Engineer: The target is 2-methylisocitrate lyase, with this sequence: MKSQCEKATDFATLHERGCFVIPNPWDRGSARLLAGLGFRALTTTSAGYARSLGVSDYQAGREHVLAHVRDLATAIDLPLAADLENGFGHRPEDCAETIRLGAEAGLVGGSIEDATGDDRVIYDIAEATDRIRAAAEAAKGLPHPFMLVARCENYLHGRADLADTIARLQAYQAAGADVLYAPGLSTADEIGEVCRSVDVPVNVLGGLGAKPLSVCELADLGVRRVSLGSWLHSAAMTAFVNAAQDESFGYVADLIGGRQMDQWLKEGAG

The starting design is an 81-residue minibinder: GFESLLRQVDNFRDFEDFAALIGRFRSSINRLDSPKKEEMFEILQQAWDAYYRGDSERARRLLRRLAAMVNAEEEEQRRLQ

Where does it sit?

Analyst: Its second and third helices meet the target around Tyr155 to Ala160, Gly184 to Ser186, Leu205 to Pro212, and Ser230 and Trp231. None of these binders has been made or assayed, so structures and outcomes alike are predictions. Each variant is built on, and compared with, the best design so far, the incumbent.

Engineer: Do A20H and Q45E together leave affinity intact?

Analyst: Yes, predicted affinity is about the same, so the incumbent stays. Binder Ala20 grazes target Trp231, while histidine finds no lasting contact. Binder Gln45 rests against target Ala210, whereas glutamate only brushes Ala210 and Lys211.

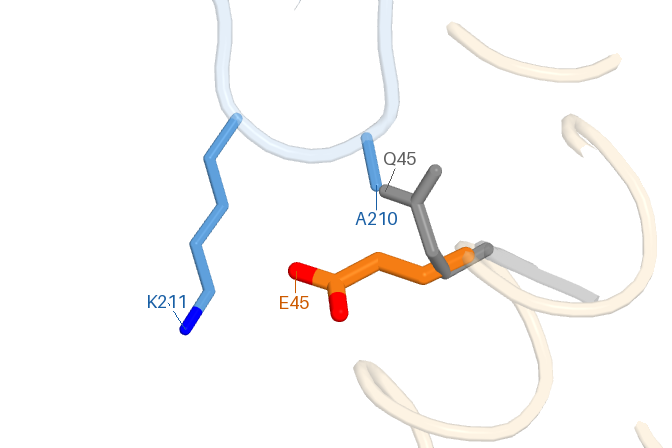
Q45E, with the old side chain gray, the new one orange, and target Ala210 and Lys211 blue. In every panel, a dashed line is a polar contact in that particular model; some don't hold up in repeat predictions, and the text doesn't count them.

Engineer: How would you describe the impact of R24E?

Analyst: Negligible, by prediction, and it is not kept. Neither side chain at this helix 2 position steadily touches the target, which may be why reversing the charge is tolerated.

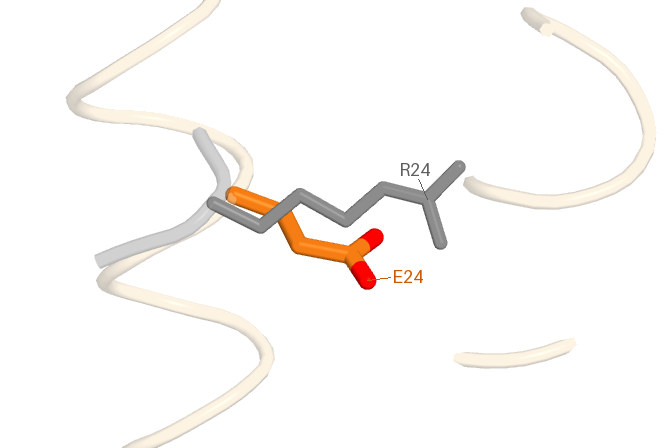
R24E, with no target residue near enough to draw.

Engineer: Following R26E, how does the binder compare with the incumbent?

Analyst: It is predicted to bind comparably, so arginine stays. Binder Arg26, on helix 2, hydrogen-bonds to the backbone of target Gly207 and Gly209. Glutamate loses those bonds but still lies against target Pro212. The contacts don't explain why that costs so little.

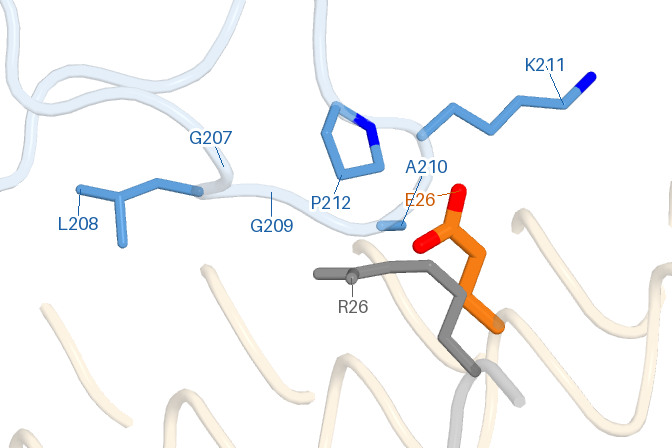
R26E beside the target stretch from Gly207 to Pro212.

Engineer: Does F15W favor or disfavor binding?

Analyst: It favors predicted binding, and this variant becomes the incumbent. Binder Phe15, on helix 2, sits against target Leu156, Gly184, Leu205 and Leu208. Tryptophan keeps Leu156 and Leu205. Meanwhile binder Tyr52 gains contact with target Leu156 and loses its hydrogen bond to the Gly184 backbone. The larger ring may cover the hydrophobic leucines more fully.

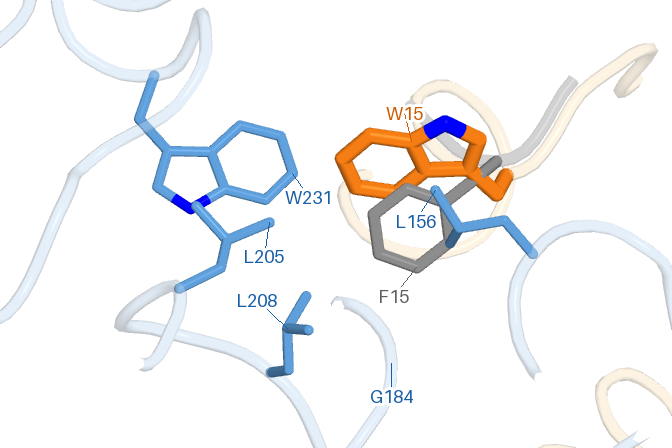
F15W among target Leu156, Gly184, Leu205, Leu208 and Trp231.

Engineer: If we swap in S4E and Y52M, does the binder hold on any differently?

Analyst: Yes, it is predicted to hold on far better, and both edits carry forward. Binder position 4, on helix 1, has no stable target contact either way. On helix 3, Met52 keeps tyrosine's packing with target Tyr155 and Leu156 and its backbone bonds to Arg159 and Ala160, but leaves Gly184. Binder Trp48 now hydrogen-bonds to that glycine's backbone, and binder Gln45 to target Ser186 and the Ala210 backbone. Slimmer, flexible methionine may let the helix settle, though neither edit is seen alone.

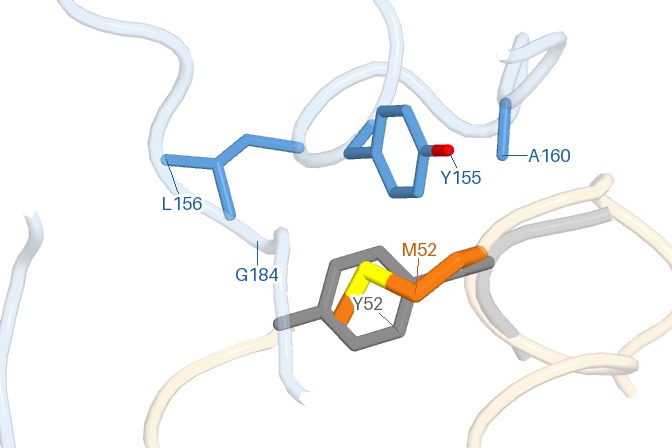
Y52M with target Tyr155, Leu156, Ala160 and Gly184.

Engineer: Would you expect R26E with R53L to loosen the hold?

Analyst: Yes, the modelled hold loosens, and the pair is dropped. In this incumbent, Arg26 bonds to the backbone of target Gly209 and Ala210, which glutamate cannot do. Binder Arg53 skims target Gly158, Arg159 and Ala160, while leucine presses on Ala160. The earlier tolerance of R26E casts suspicion on leucine, but the incumbent has since changed, so either edit could be responsible.

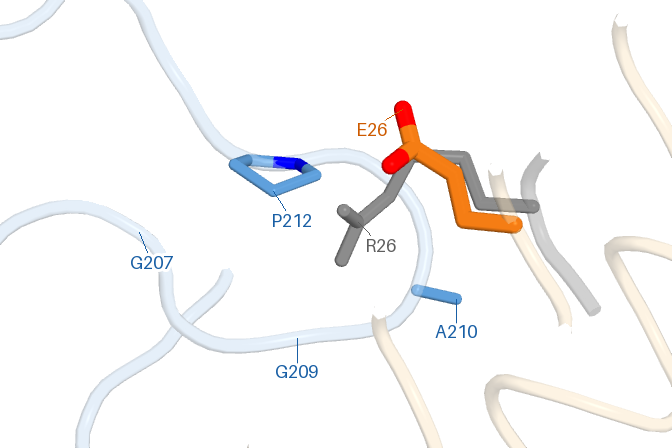
R26E with target Gly207, Gly209, Ala210 and Pro212.

Engineer: Does affinity survive R26H and E38R unchanged?

Analyst: No, predicted affinity drops, so neither is kept. Binder His26 leans on target Lys211 in place of arginine's backbone bonds. Binder Glu38, on helix 3, forms a salt bridge with that lysine, whereas Arg38 makes no steady contact and might be repelled by it. The hydrogen bonds from binder Gln45 and Trp48 also vanish. The two edits' effects cannot be separated.

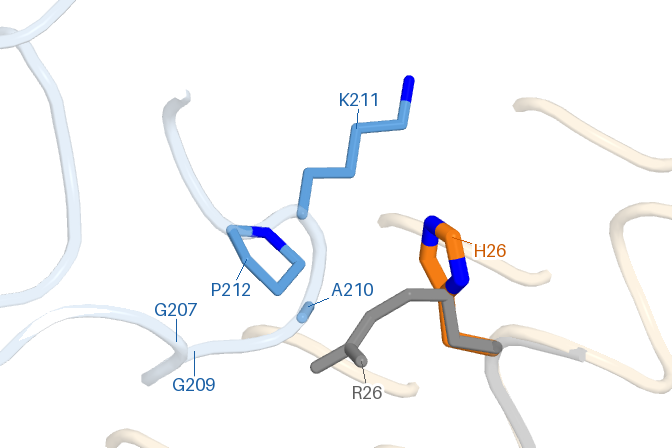
R26H with target Gly207, Gly209, Ala210, Lys211 and Pro212.

Engineer: What impact does F41Y have?

Analyst: Next to none is predicted, and phenylalanine stays. Either ring, projecting from helix 3, lies against target Lys211, so the added hydroxyl seems to offer little.

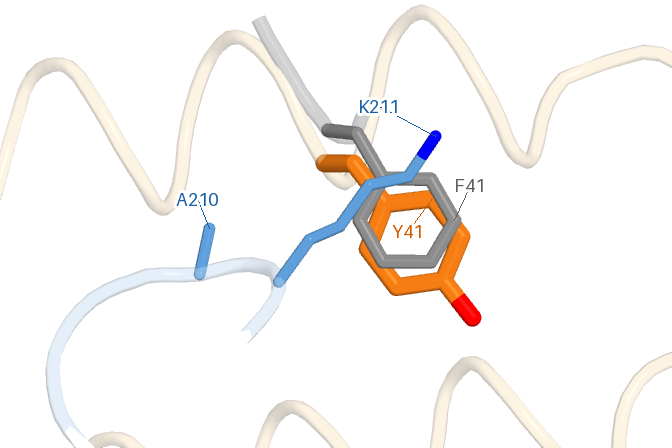
F41Y beside target Ala210 and Lys211.

Engineer: With R26Y and R53W, how does the binder measure up to the incumbent?

Analyst: It is predicted to bind far worse, and is set aside. Binder Tyr26 trades arginine's backbone bonds for contact with target Lys211, while binder Trp53 lies on target Ala160 and Asp161. Bulky rings may fit poorly against these loops, though each one's share is unknown.

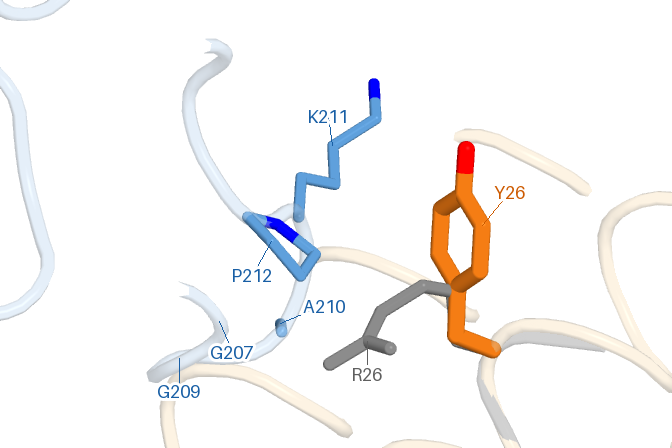
R26Y with target Gly207, Gly209, Ala210, Lys211 and Pro212.

Engineer: Does R53K help or hinder binding?

Analyst: Neither, in the predictions, so the incumbent stands. Like arginine, binder Lys53 only skims target Gly158 and Ala160. Both are long, flexible and positive, which plausibly makes them interchangeable here.

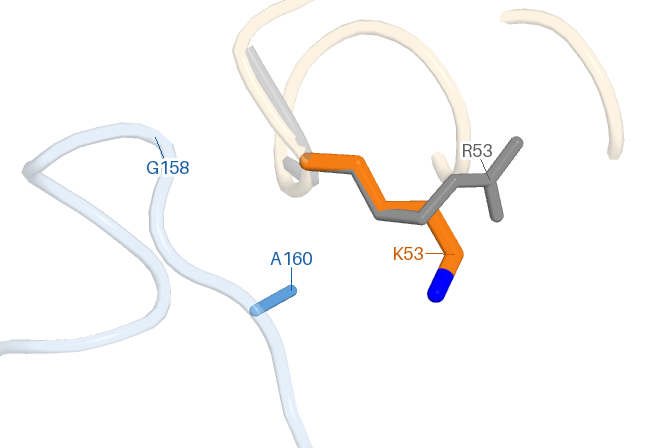
R53K near target Gly158 and Ala160.

Engineer: Does the I22V variant hold the target any differently?

Analyst: Not really; the computed hold is much as before, and isoleucine remains. Either side chain on helix 2 just brushes target Gly209 and Ala210, so losing a methyl group probably removes little.

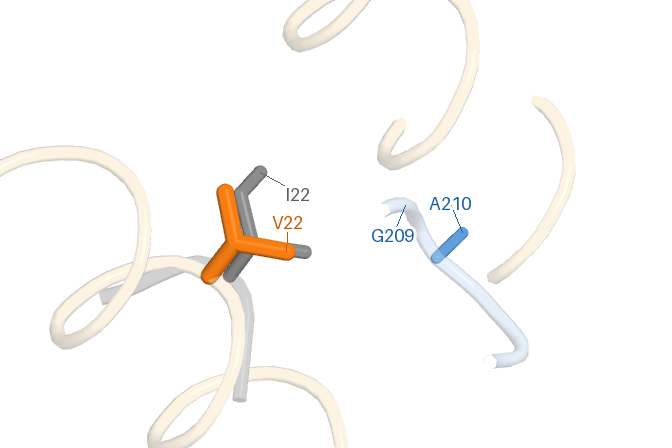
I22V near target Gly209 and Ala210.

Engineer: Would R53P loosen the binder's grip?

Analyst: Yes, it is expected to, and it is not adopted. Proline sits against target Ala160, and binder Met52 loses its contact with target Leu156. Proline restricts the backbone and lacks an amide hydrogen, so it may distort the end of helix 3 and shift its neighbor.

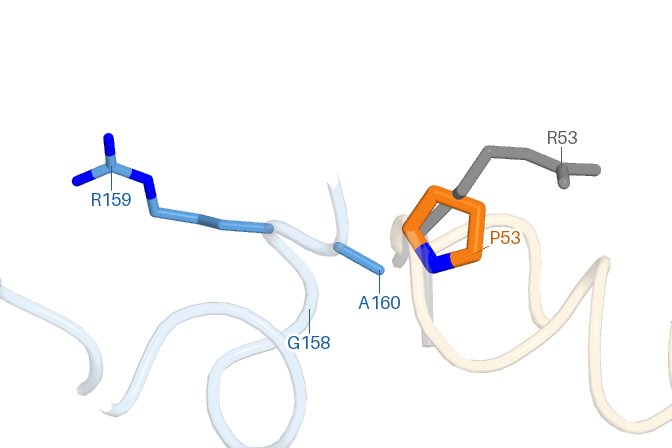
R53P with target Gly158, Arg159 and Ala160.

Engineer: Do W15I and R26K preserve affinity?

Analyst: No, predicted affinity falls sharply, and both are discarded. Binder Trp15 in the incumbent touches target Leu156, Leu205 and Trp231, while the smaller isoleucine reaches Leu156 and Leu208. Binder Lys26 keeps the positive charge but not the backbone bonds. The binder's Glu38 salt bridge and Gln45 hydrogen bonds also go, and new packing by its Glu16 and Ile22 apparently fails to compensate. Either edit could drive the loss.

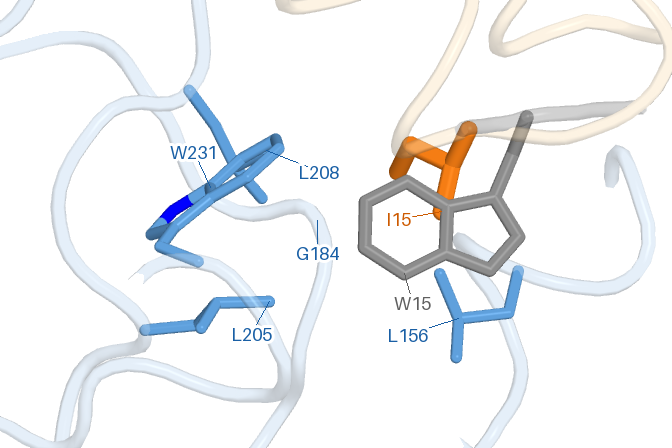
W15I among target Leu156, Gly184, Leu205, Leu208 and Trp231.

Engineer: How would you describe the effect of A19E with E38I?

Analyst: Strongly negative for predicted binding, so the incumbent stays. Binder Glu19 still meets target Trp231, but puts a charge where alanine offers a small nonpolar surface. Binder Ile38 gives up the salt bridge to target Lys211. Binder Trp15 also moves from target Leu205 and Trp231 to Leu208, and binder Glu16 loses its bond to target Ser230. Both edits may contribute.

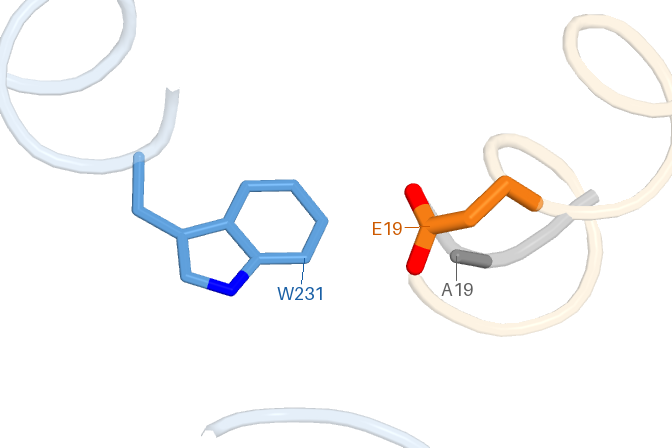
A19E beside target Trp231.

Engineer: After A20F, how does binding compare with the incumbent's?

Analyst: It is predicted to be comparable, and alanine stays. Neither side chain at binder position 20 steadily engages the target, so the ring seems to have nothing to cover. Binder Trp15 loses contact with target Trp231 at no evident cost.

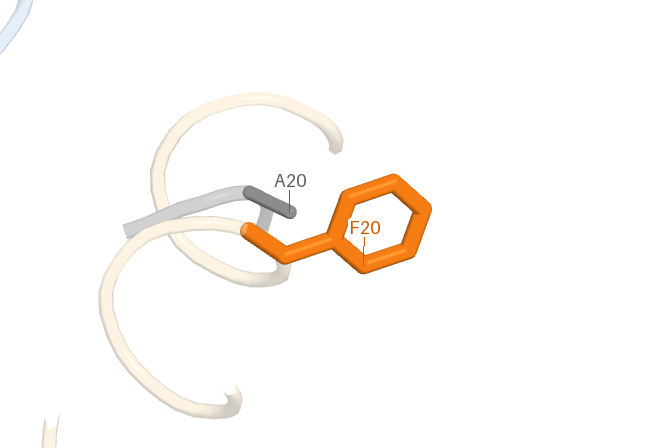
A20F, with no target residue close enough to show.

Engineer: Which design comes out best overall?

Analyst: The one carrying S4E, F15W and Y52M, predicted to bind far better than the start, with a confidently modelled interface: GFEELLRQVDNFRDWEDFAALIGRFRSSINRLDSPKKEEMFEILQQAWDAYMRGDSERARRLLRRLAAMVNAEEEEQRRLQ

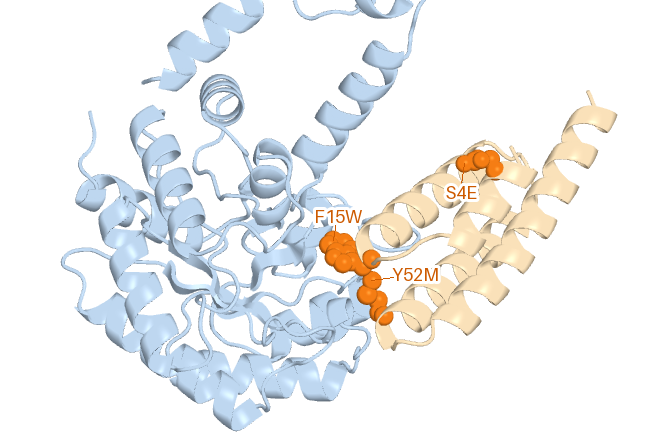
The final complex, with the target pale blue, the binder pale orange, and side chains that differ from the start as orange spheres.

Engineer: What does this target want from a binder?

Analyst: On helix 2, the predictions favor tryptophan at 15, against target Leu156 and Leu205. On helix 3, they favor methionine at 52, seen only alongside S4E, against target Tyr155 and Leu156. Binder Gln45 and Trp48 hydrogen-bond to the target's loops, as does the binder backbone at 52 and 54. Binder Leu44 covers target Ala210, and binder Glu16 pairs with target Arg51 and Ser230, though neither is varied.

Target Lys211 accepts phenylalanine or tyrosine at binder position 41 and appears to prefer an acid at 38. The case for binder Glu38, a small Ala19 and the hydrogen-bond donor Arg26 rests on paired edits, and R26E alone is neutral in the starting design.

At binder position 53, the predictions favor arginine or lysine and argue against proline, and less certainly against leucine or tryptophan. The edits at the peripheral positions 20, 22 and 24 bring no predicted gain.